# Reading a minibinder interface, mutation by mutation

Target, a DUF7661 domain-containing protein from Pseudoalteromonas: MYKFNVFGAVMSVVRKNDEWQLFKESDTGMRVRVYDVVFPTTIEPDEFAQYLDDIYHELSSTKHPKVVSLTT

Starting design, a 94-residue helical minibinder: MDPEVRRKRDEILGLGDEAKGLYRRAMRVFRENPGDPLVEIYADEAEFARRVFRYEARRLIRDHPAMAYDRELIRLSRKIDNLRELLRRARREQ

Modelled complex:
Amino acid sequence: MYKFNVFGAVMSVVRKNDEWQLFKESDTGMRVRVYDVVFPTTIEPDEFAQYLDDIYHELSSTKHPKVVSLTT
Amino acid sequence: MDPEVRRKRDEILGLGDEAKGLYRRAMRVFRENPGDPLVEIYADEAEFARRVFRYEARRLIRDHPAMAYDRELIRLSRKIDNLRELLRRARREQ
């Protein structure tokens, strides 16, 4: 599981059902699947941050200029 | 960047924006009525516009290889491909 701050929204990328799936995290610990993004089958995990940045780039701002990895 | 290369790149970005808009239109019509015959029409128009965008982008990169790393071309290409796949999945599941 990989976590990101996507322009202010915390999201996770999870390997499930032989694909990468995107989820939005909440303060309550509830996770909602996001269907707006389809990861290429050839994508590698080190590409997730840039890919999410490219798809969601319209949400960028001075407060959140890029997607940031939260995975340690 | 060479001004002529920039002019060509900006024209190609315009072609990609057209493809993106057509996929969004196809998705919007699909969400309102999956059986609407306009879905196929807009999907076909979007596919044609996408092929034109890809052809012209590949030509620009052939002539100016550094353009393979242009962030705006990559970003737009990824958005178009994402929308295309979303529409394909939605239509398959009907």

The site on the target combines helical residues (Gln50, Tyr51, Asp54, Ile55, His57, Glu58), a loop (Tyr35 to Val38) and strand residues (Glu19, Arg33). The starting binder meets it mainly with helix 4, from Arg71 to Arg89, while Arg24 reaches over from helix 1.

All structures and outcomes here are computed, not measured, and may be mistaken. Each variant is built on the incumbent, the best design so far, and compared with it. Mutations always belong to the binder.

## Variant 1

Assume Tyr69→Gly + Glu85→Ala + Leu86→Val is introduced. Is binding predicted to drop?

Result: No, it is predicted to rise, and this variant becomes the incumbent. Position 69, in helix 3, has no lasting target contact either way. On helix 4, Ala85 rests against target Val38, as glutamate does. The shorter Val86 keeps leucine's contact with target Asp36 but gives up Val38, as does binder Arg89. Smaller side chains may suit this loop, though the contacts do not explain the gain.

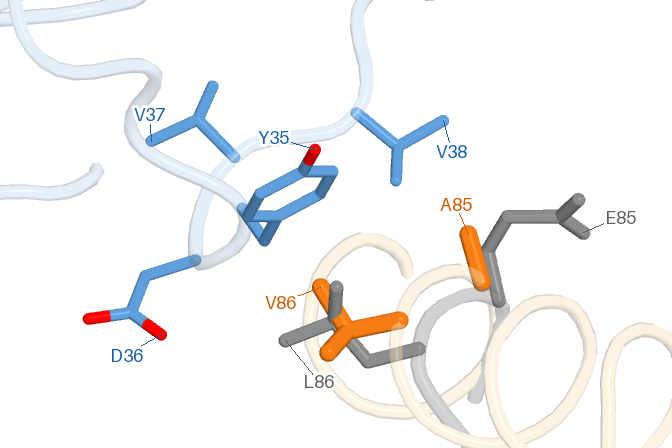
Leu86→Val and Glu85→Ala beside target Tyr35 to Val38, with old side chains gray, new ones orange and target residues blue. Throughout, dashed lines are the polar contacts of just the one model drawn; the text goes by what most predictions agree on, which may be fewer bonds.

## Variant 2

Is Arg71→Ala + Arg78→Met + Val86→Thr predicted to bind more strongly than the incumbent, or more weakly?

Result: Far more weakly, with no reliable bound arrangement. In the incumbent, both arginines form salt bridges with target Asp54, and Arg78 also lies against Tyr51. Neither alanine nor methionine offers a positive charge, a likely cost. Threonine adds a hydroxyl where Val86 meets target Asp36, with unknown effect.

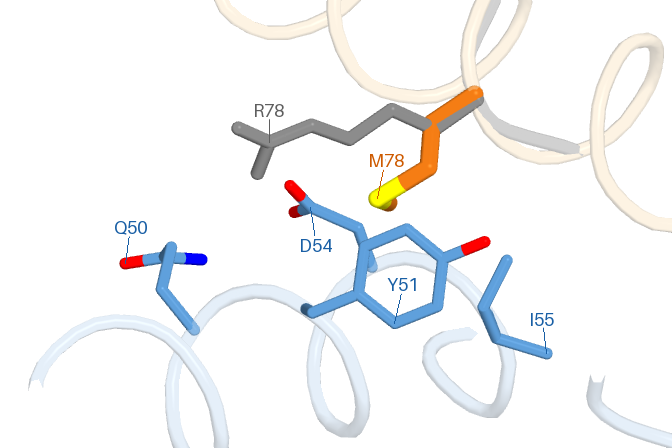
Arg78→Met, overlaid on the earlier pose, near target Tyr51, Asp54 and Ile55.

## Variant 3

Arg24→Lys + Arg71→Met + Ile74→Gln: keep or toss, on predicted binding?

Result: Toss; predicted binding worsens. Lys24 stays positive but loses arginine's salt bridge to target Glu58. Met71 only grazes target Gln50 and Asp54, giving up the bridge to Asp54. Gln74 turns isoleucine's faint contact with Asp54 into a hydrogen bond, which apparently cannot make up for the lost charge pairing.

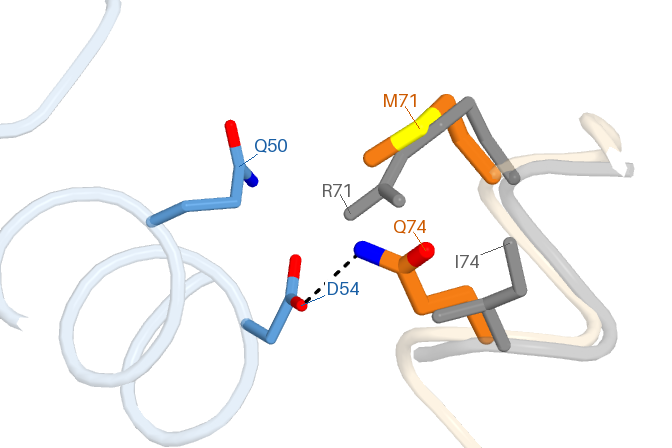
Arg71→Met and Ile74→Gln beside target Gln50 and Asp54.

## Variant 4

Suppose Lys79→Arg + Asn82→Ile is made. Does predicted binding fall?

Result: Yes, steeply, and the model cannot place the binder with confidence. In the incumbent, Lys79 lies against target Ile55 and pairs with Glu58. Asn82 also touches Ile55 and hydrogen-bonds to the backbone of target Asp36 and Val38. Arginine preserves the charge at 79, whereas isoleucine's side chain cannot hydrogen-bond, making position 82 the likelier cause.

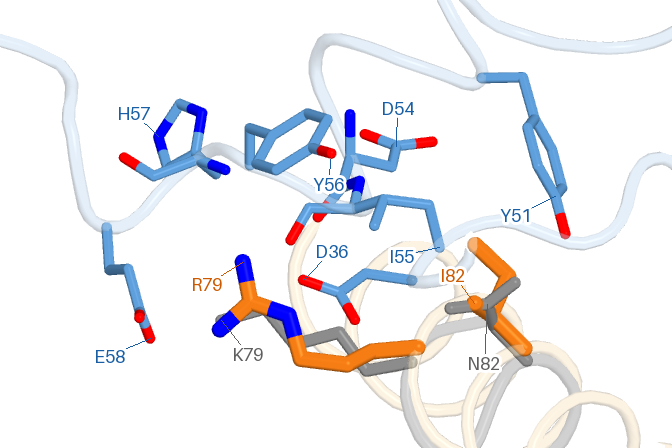
Asn82→Ile and Lys79→Arg, overlaid on the earlier pose, near target Asp36, Ile55 and Glu58.

## Variant 5

Which better describes Ala85→Glu + Val86→Leu: a stronger predicted binder than the incumbent, or a weaker one?

Result: A weaker one. Both positions return to their starting residues. Glu85 still touches target Val38, while Leu86 and Arg89 regain their contacts with it, so more contact need not be better. Because Gly69 remains, the gain in variant 1 probably arises at 85, 86 or both.

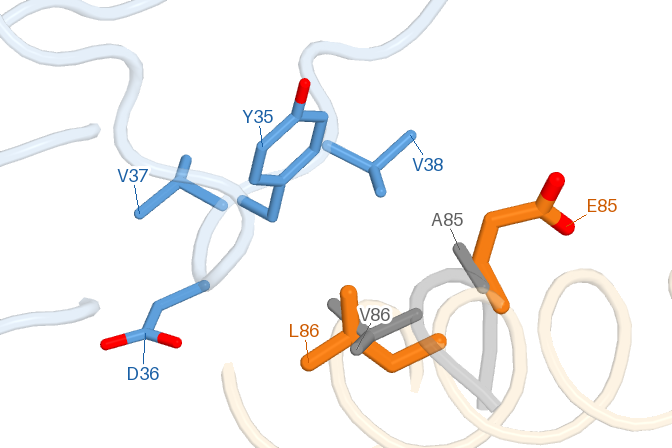
Val86→Leu and Ala85→Glu beside target Tyr35 to Val38.

## Variant 6

Asn82→Ser + Arg89→Lys: does the prediction say keep or toss?

Result: Toss; binding is predicted to weaken. The shorter Ser82 keeps the hydrogen bond to target Val38's backbone but loses Asp36 and Ile55. Lys89 behaves like arginine, pairing with target Glu19 near the like-charged Arg33. Elsewhere, binder Arg75 gains a hydrogen bond to His57 and Arg24 loses its bridge to Glu58. Serine's reduced reach is a plausible cause.

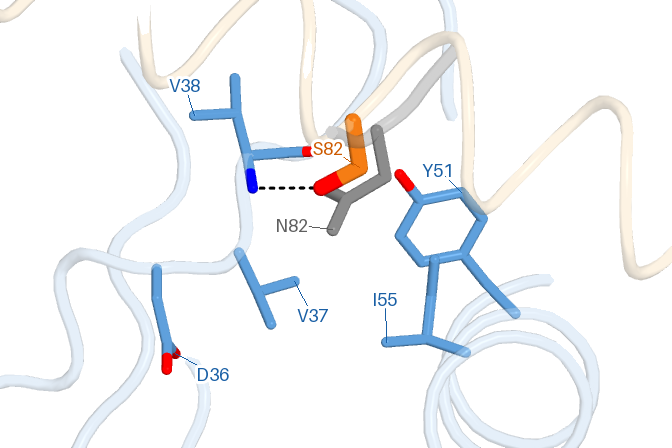
Asn82→Ser among target Asp36, Val38 and Ile55.

## Variant 7

Assume Arg24→Met + Ala85→Ser is introduced. Is binding expected to drop?

Result: No, it is predicted to stay about level, and the incumbent stands. Met24 gives up the salt bridge to target Glu58, while Ser85 sits against Val38 as alanine does. That bridge thus looks dispensable, which shifts suspicion in variant 3 toward positions 71 and 74.

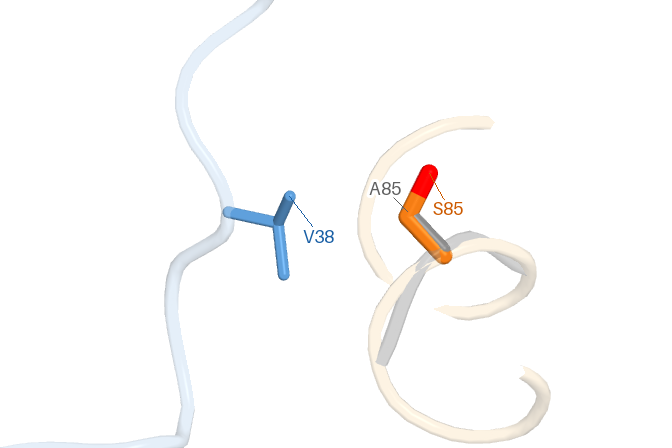
Ala85→Ser beside target Val38.

## Variant 8

Does Asn82→Phe + Ala85→Phe + Val86→Tyr give a stronger predicted binder, or a weaker one?

Result: A much weaker one, without a dependable bound position. Aromatic rings replace compact residues facing target Asp36 and Val38. They may crowd the loop, and Phe82 cannot reproduce asparagine's hydrogen bonds to its backbone.

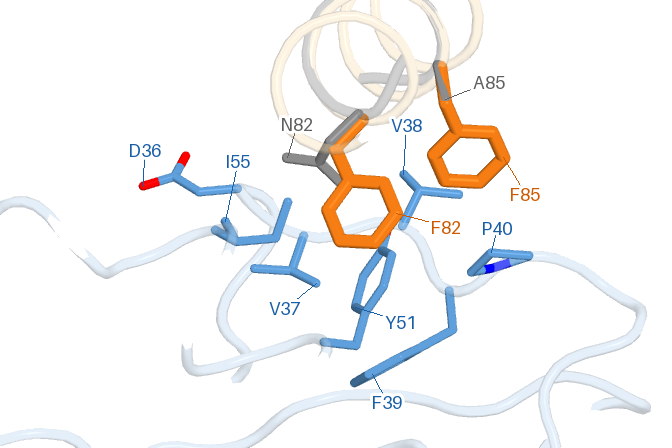
Asn82→Phe and Ala85→Phe, overlaid on the earlier pose, near target Asp36 to Pro40, Tyr51 and Ile55.

## Variant 9

Arg78→Phe + Ala85→Leu + Arg89→Glu: keep or toss, by expected binding?

Result: Toss; predicted binding falls sharply, and no convincing complex emerges. Phenylalanine might lie against target Tyr51 but cannot replace Arg78's salt bridge to Asp54. Glu89 puts a negative charge where arginine pairs with target Glu19, and Leu85 adds bulk beside Val38. Either charge change could contribute.

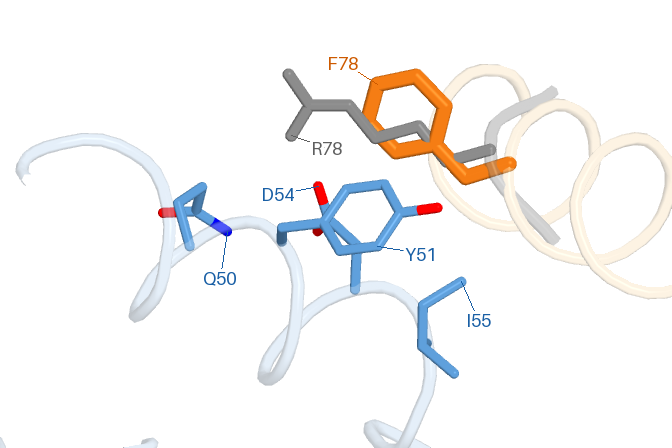
Arg78→Phe near target Gln50, Tyr51, Asp54 and Ile55.

## Variant 10

Suppose Ile74→Leu + Ala85→Ile + Val86→Pro is made. Is binding predicted to decline?

Result: Yes, greatly, and the binder's placement becomes uncertain. In the incumbent, Ile74 only brushes target Asp54, while Ala85 and Val86 meet Val38 and Asp36. Proline lacks the backbone hydrogen a helix needs and may distort helix 4 beside the loop, although the branched Ile85 could also fit poorly.

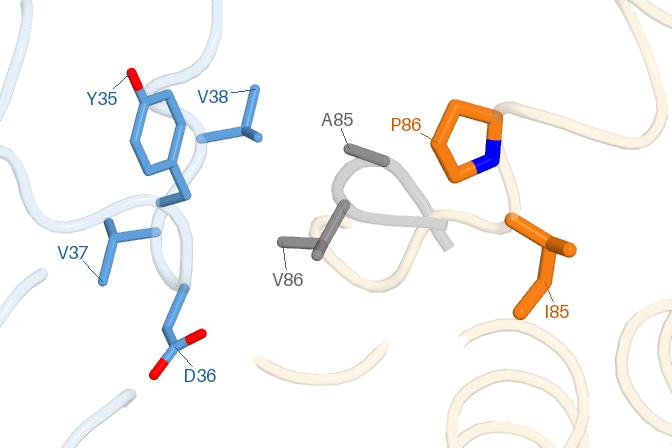
Val86→Pro and Ala85→Ile, overlaid on the earlier pose, beside target Tyr35 to Val38.

## Variant 11

Is Arg9→Lys + Gly21→Ser + Gly69→Tyr a stronger or a weaker binder in the prediction?

Result: Neither; it comes out about equal, so the incumbent stays. None of these positions, in helices 1 and 3, holds a target contact before or after. Restoring Tyr69 without evident cost again suggests that glycine contributes little.

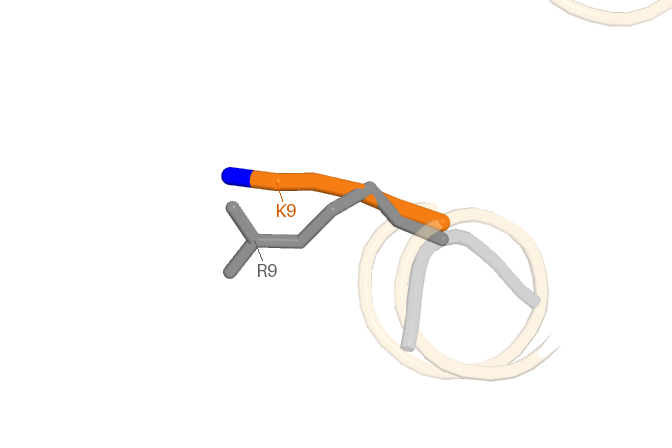
Arg9→Lys, with no target residue near enough to draw.

## Variant 12

Arg31→Met + Asn82→His + Ala85→Glu: keep or toss, on computed binding?

Result: Toss; predicted binding is far worse, with no trustworthy docking. In the incumbent, Arg31 on helix 1 forms a salt bridge with target Asp36, which methionine cannot. Histidine is polar, but its ring may not match Asn82's hydrogen bonds to the loop backbone. Glu85 fits beside target Val38 in the starting design, so it is a less likely cause.

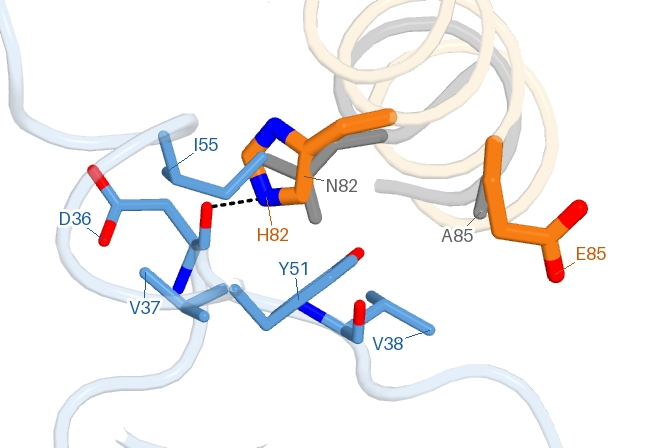
Asn82→His and Ala85→Glu near target Asp36, Val38 and Ile55.

## Variant 13

Assume Arg24→Glu + Arg75→His + Asn82→Gln is introduced. Does predicted binding drop?

Result: Yes, by a wide margin, leaving the binding arrangement unresolved. Glu24 reverses the charge facing target Glu58. Histidine is shorter and mostly neutral, a poor stand-in for Arg75, which bridges to target Asp54 and rests against His57. Gln82 keeps the amide, but its extra carbon may misalign it with the loop backbone. Any of these could matter.

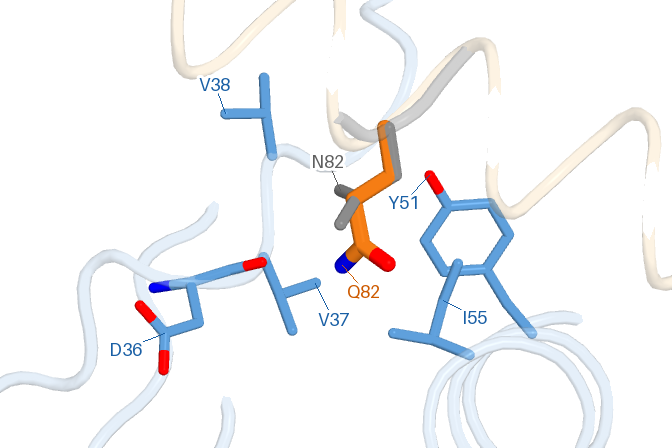
Asn82→Gln, overlaid on the earlier pose, near target Asp36, Val38 and Ile55.

## Variant 14

Which better describes Arg28→Ala + Ala85→Glu: a stronger predicted binder, or a weaker one?

Result: A stronger one, and it becomes the incumbent. Position 28, in helix 1, has no persistent target contact with either residue. Glu85 keeps the contact with target Val38, and binder Arg89 now touches Val38 too. That also happens in the weaker variant 5, so the contacts leave this gain unexplained. Since Glu85 appears in both, Leu86 now looks the likelier liability there.

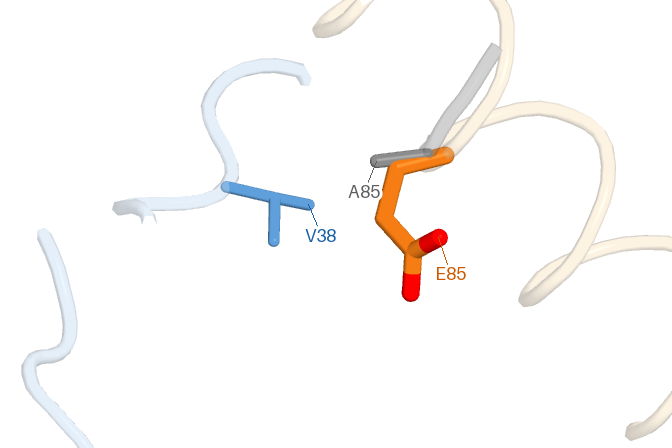
Ala85→Glu beside target Val38.

## Variant 15

Glu11→Pro + Leu15→Ile + Glu72→Leu: keep or toss, going by the model?

Result: Either; predicted binding is about unchanged, and the incumbent remains. These positions in helices 1 and 4 make no sustained target contact before or after. Even proline is tolerated here, perhaps because position 11 lies away from the interface.

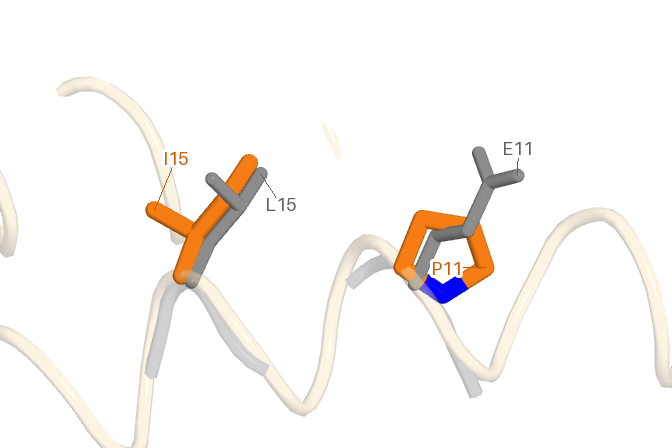
Glu11→Pro and Leu15→Ile, with no target residue within drawing range.

## Variant 16

Suppose Glu40→Gln + Glu85→Ala is made. Is binding predicted to drop?

Result: No, it is predicted to hold about steady, so neither mutation is adopted. Position 40, in helix 2, stays clear of the target, and Ala85 still touches target Val38. Binder Arg89 trades its Glu19 salt bridge and Val38 contact for a hydrogen bond to Tyr35's backbone. Position 85 seems flexible, hinting that Val86 and Ala28 underlie the earlier gains, though neither is tested alone.

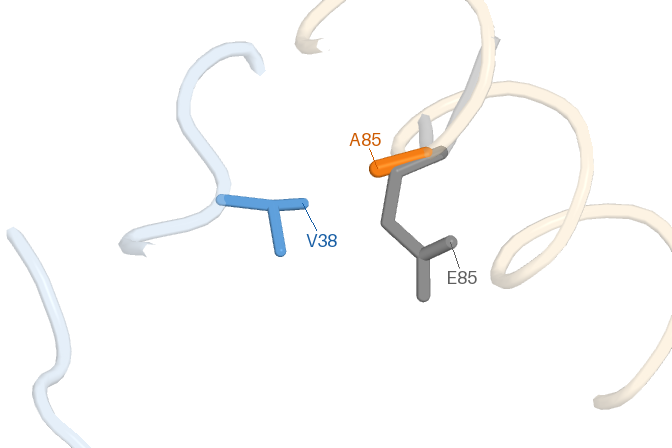
Glu85→Ala beside target Val38.

## What this target wants

The best design overall is variant 14: MDPEVRRKRDEILGLGDEAKGLYRRAMAVFRENPGDPLVEIYADEAEFARRVFRYEARRLIRDHPAMAGDRELIRLSRKIDNLREVLRRARREQ

It differs from the start by Arg28→Ala + Tyr69→Gly + Leu86→Val and is predicted to bind far better, with a confidently modelled interface.

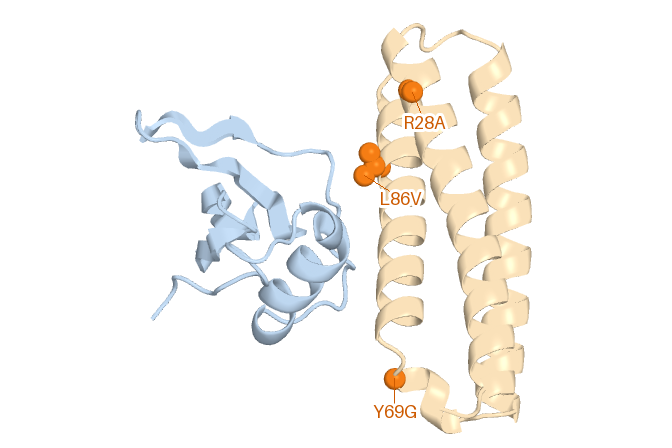
The final complex, with the target pale blue, the binder pale orange and side chains that differ from the start as orange spheres.

The predictions favor long, positive side chains facing the target's acidic residues. Binder Arg71, Arg75 and Arg78 surround target Asp54 while resting against Gln50, His57 and Tyr51, respectively. Binder Arg31 pairs with Asp36, Arg89 with Glu19, and Lys20 and Arg24 with Glu58, although the Arg24 bridge appears optional.

At binder position 82, they favor asparagine, whose compact amide bonds to the backbone of target Asp36 and Val38. Every variant replacing it fares worse, though always alongside other mutations. Nearby, Lys79 touches target Ile55 and bonds to its backbone. Valine appears preferable to leucine at 86, and 85 accepts alanine, serine or glutamate.

The predictions argue against removing positive charge around target Asp54, facing Glu19 or Glu58 with glutamate, crowding the loop with aromatic rings, or putting proline in the binding stretch of helix 4.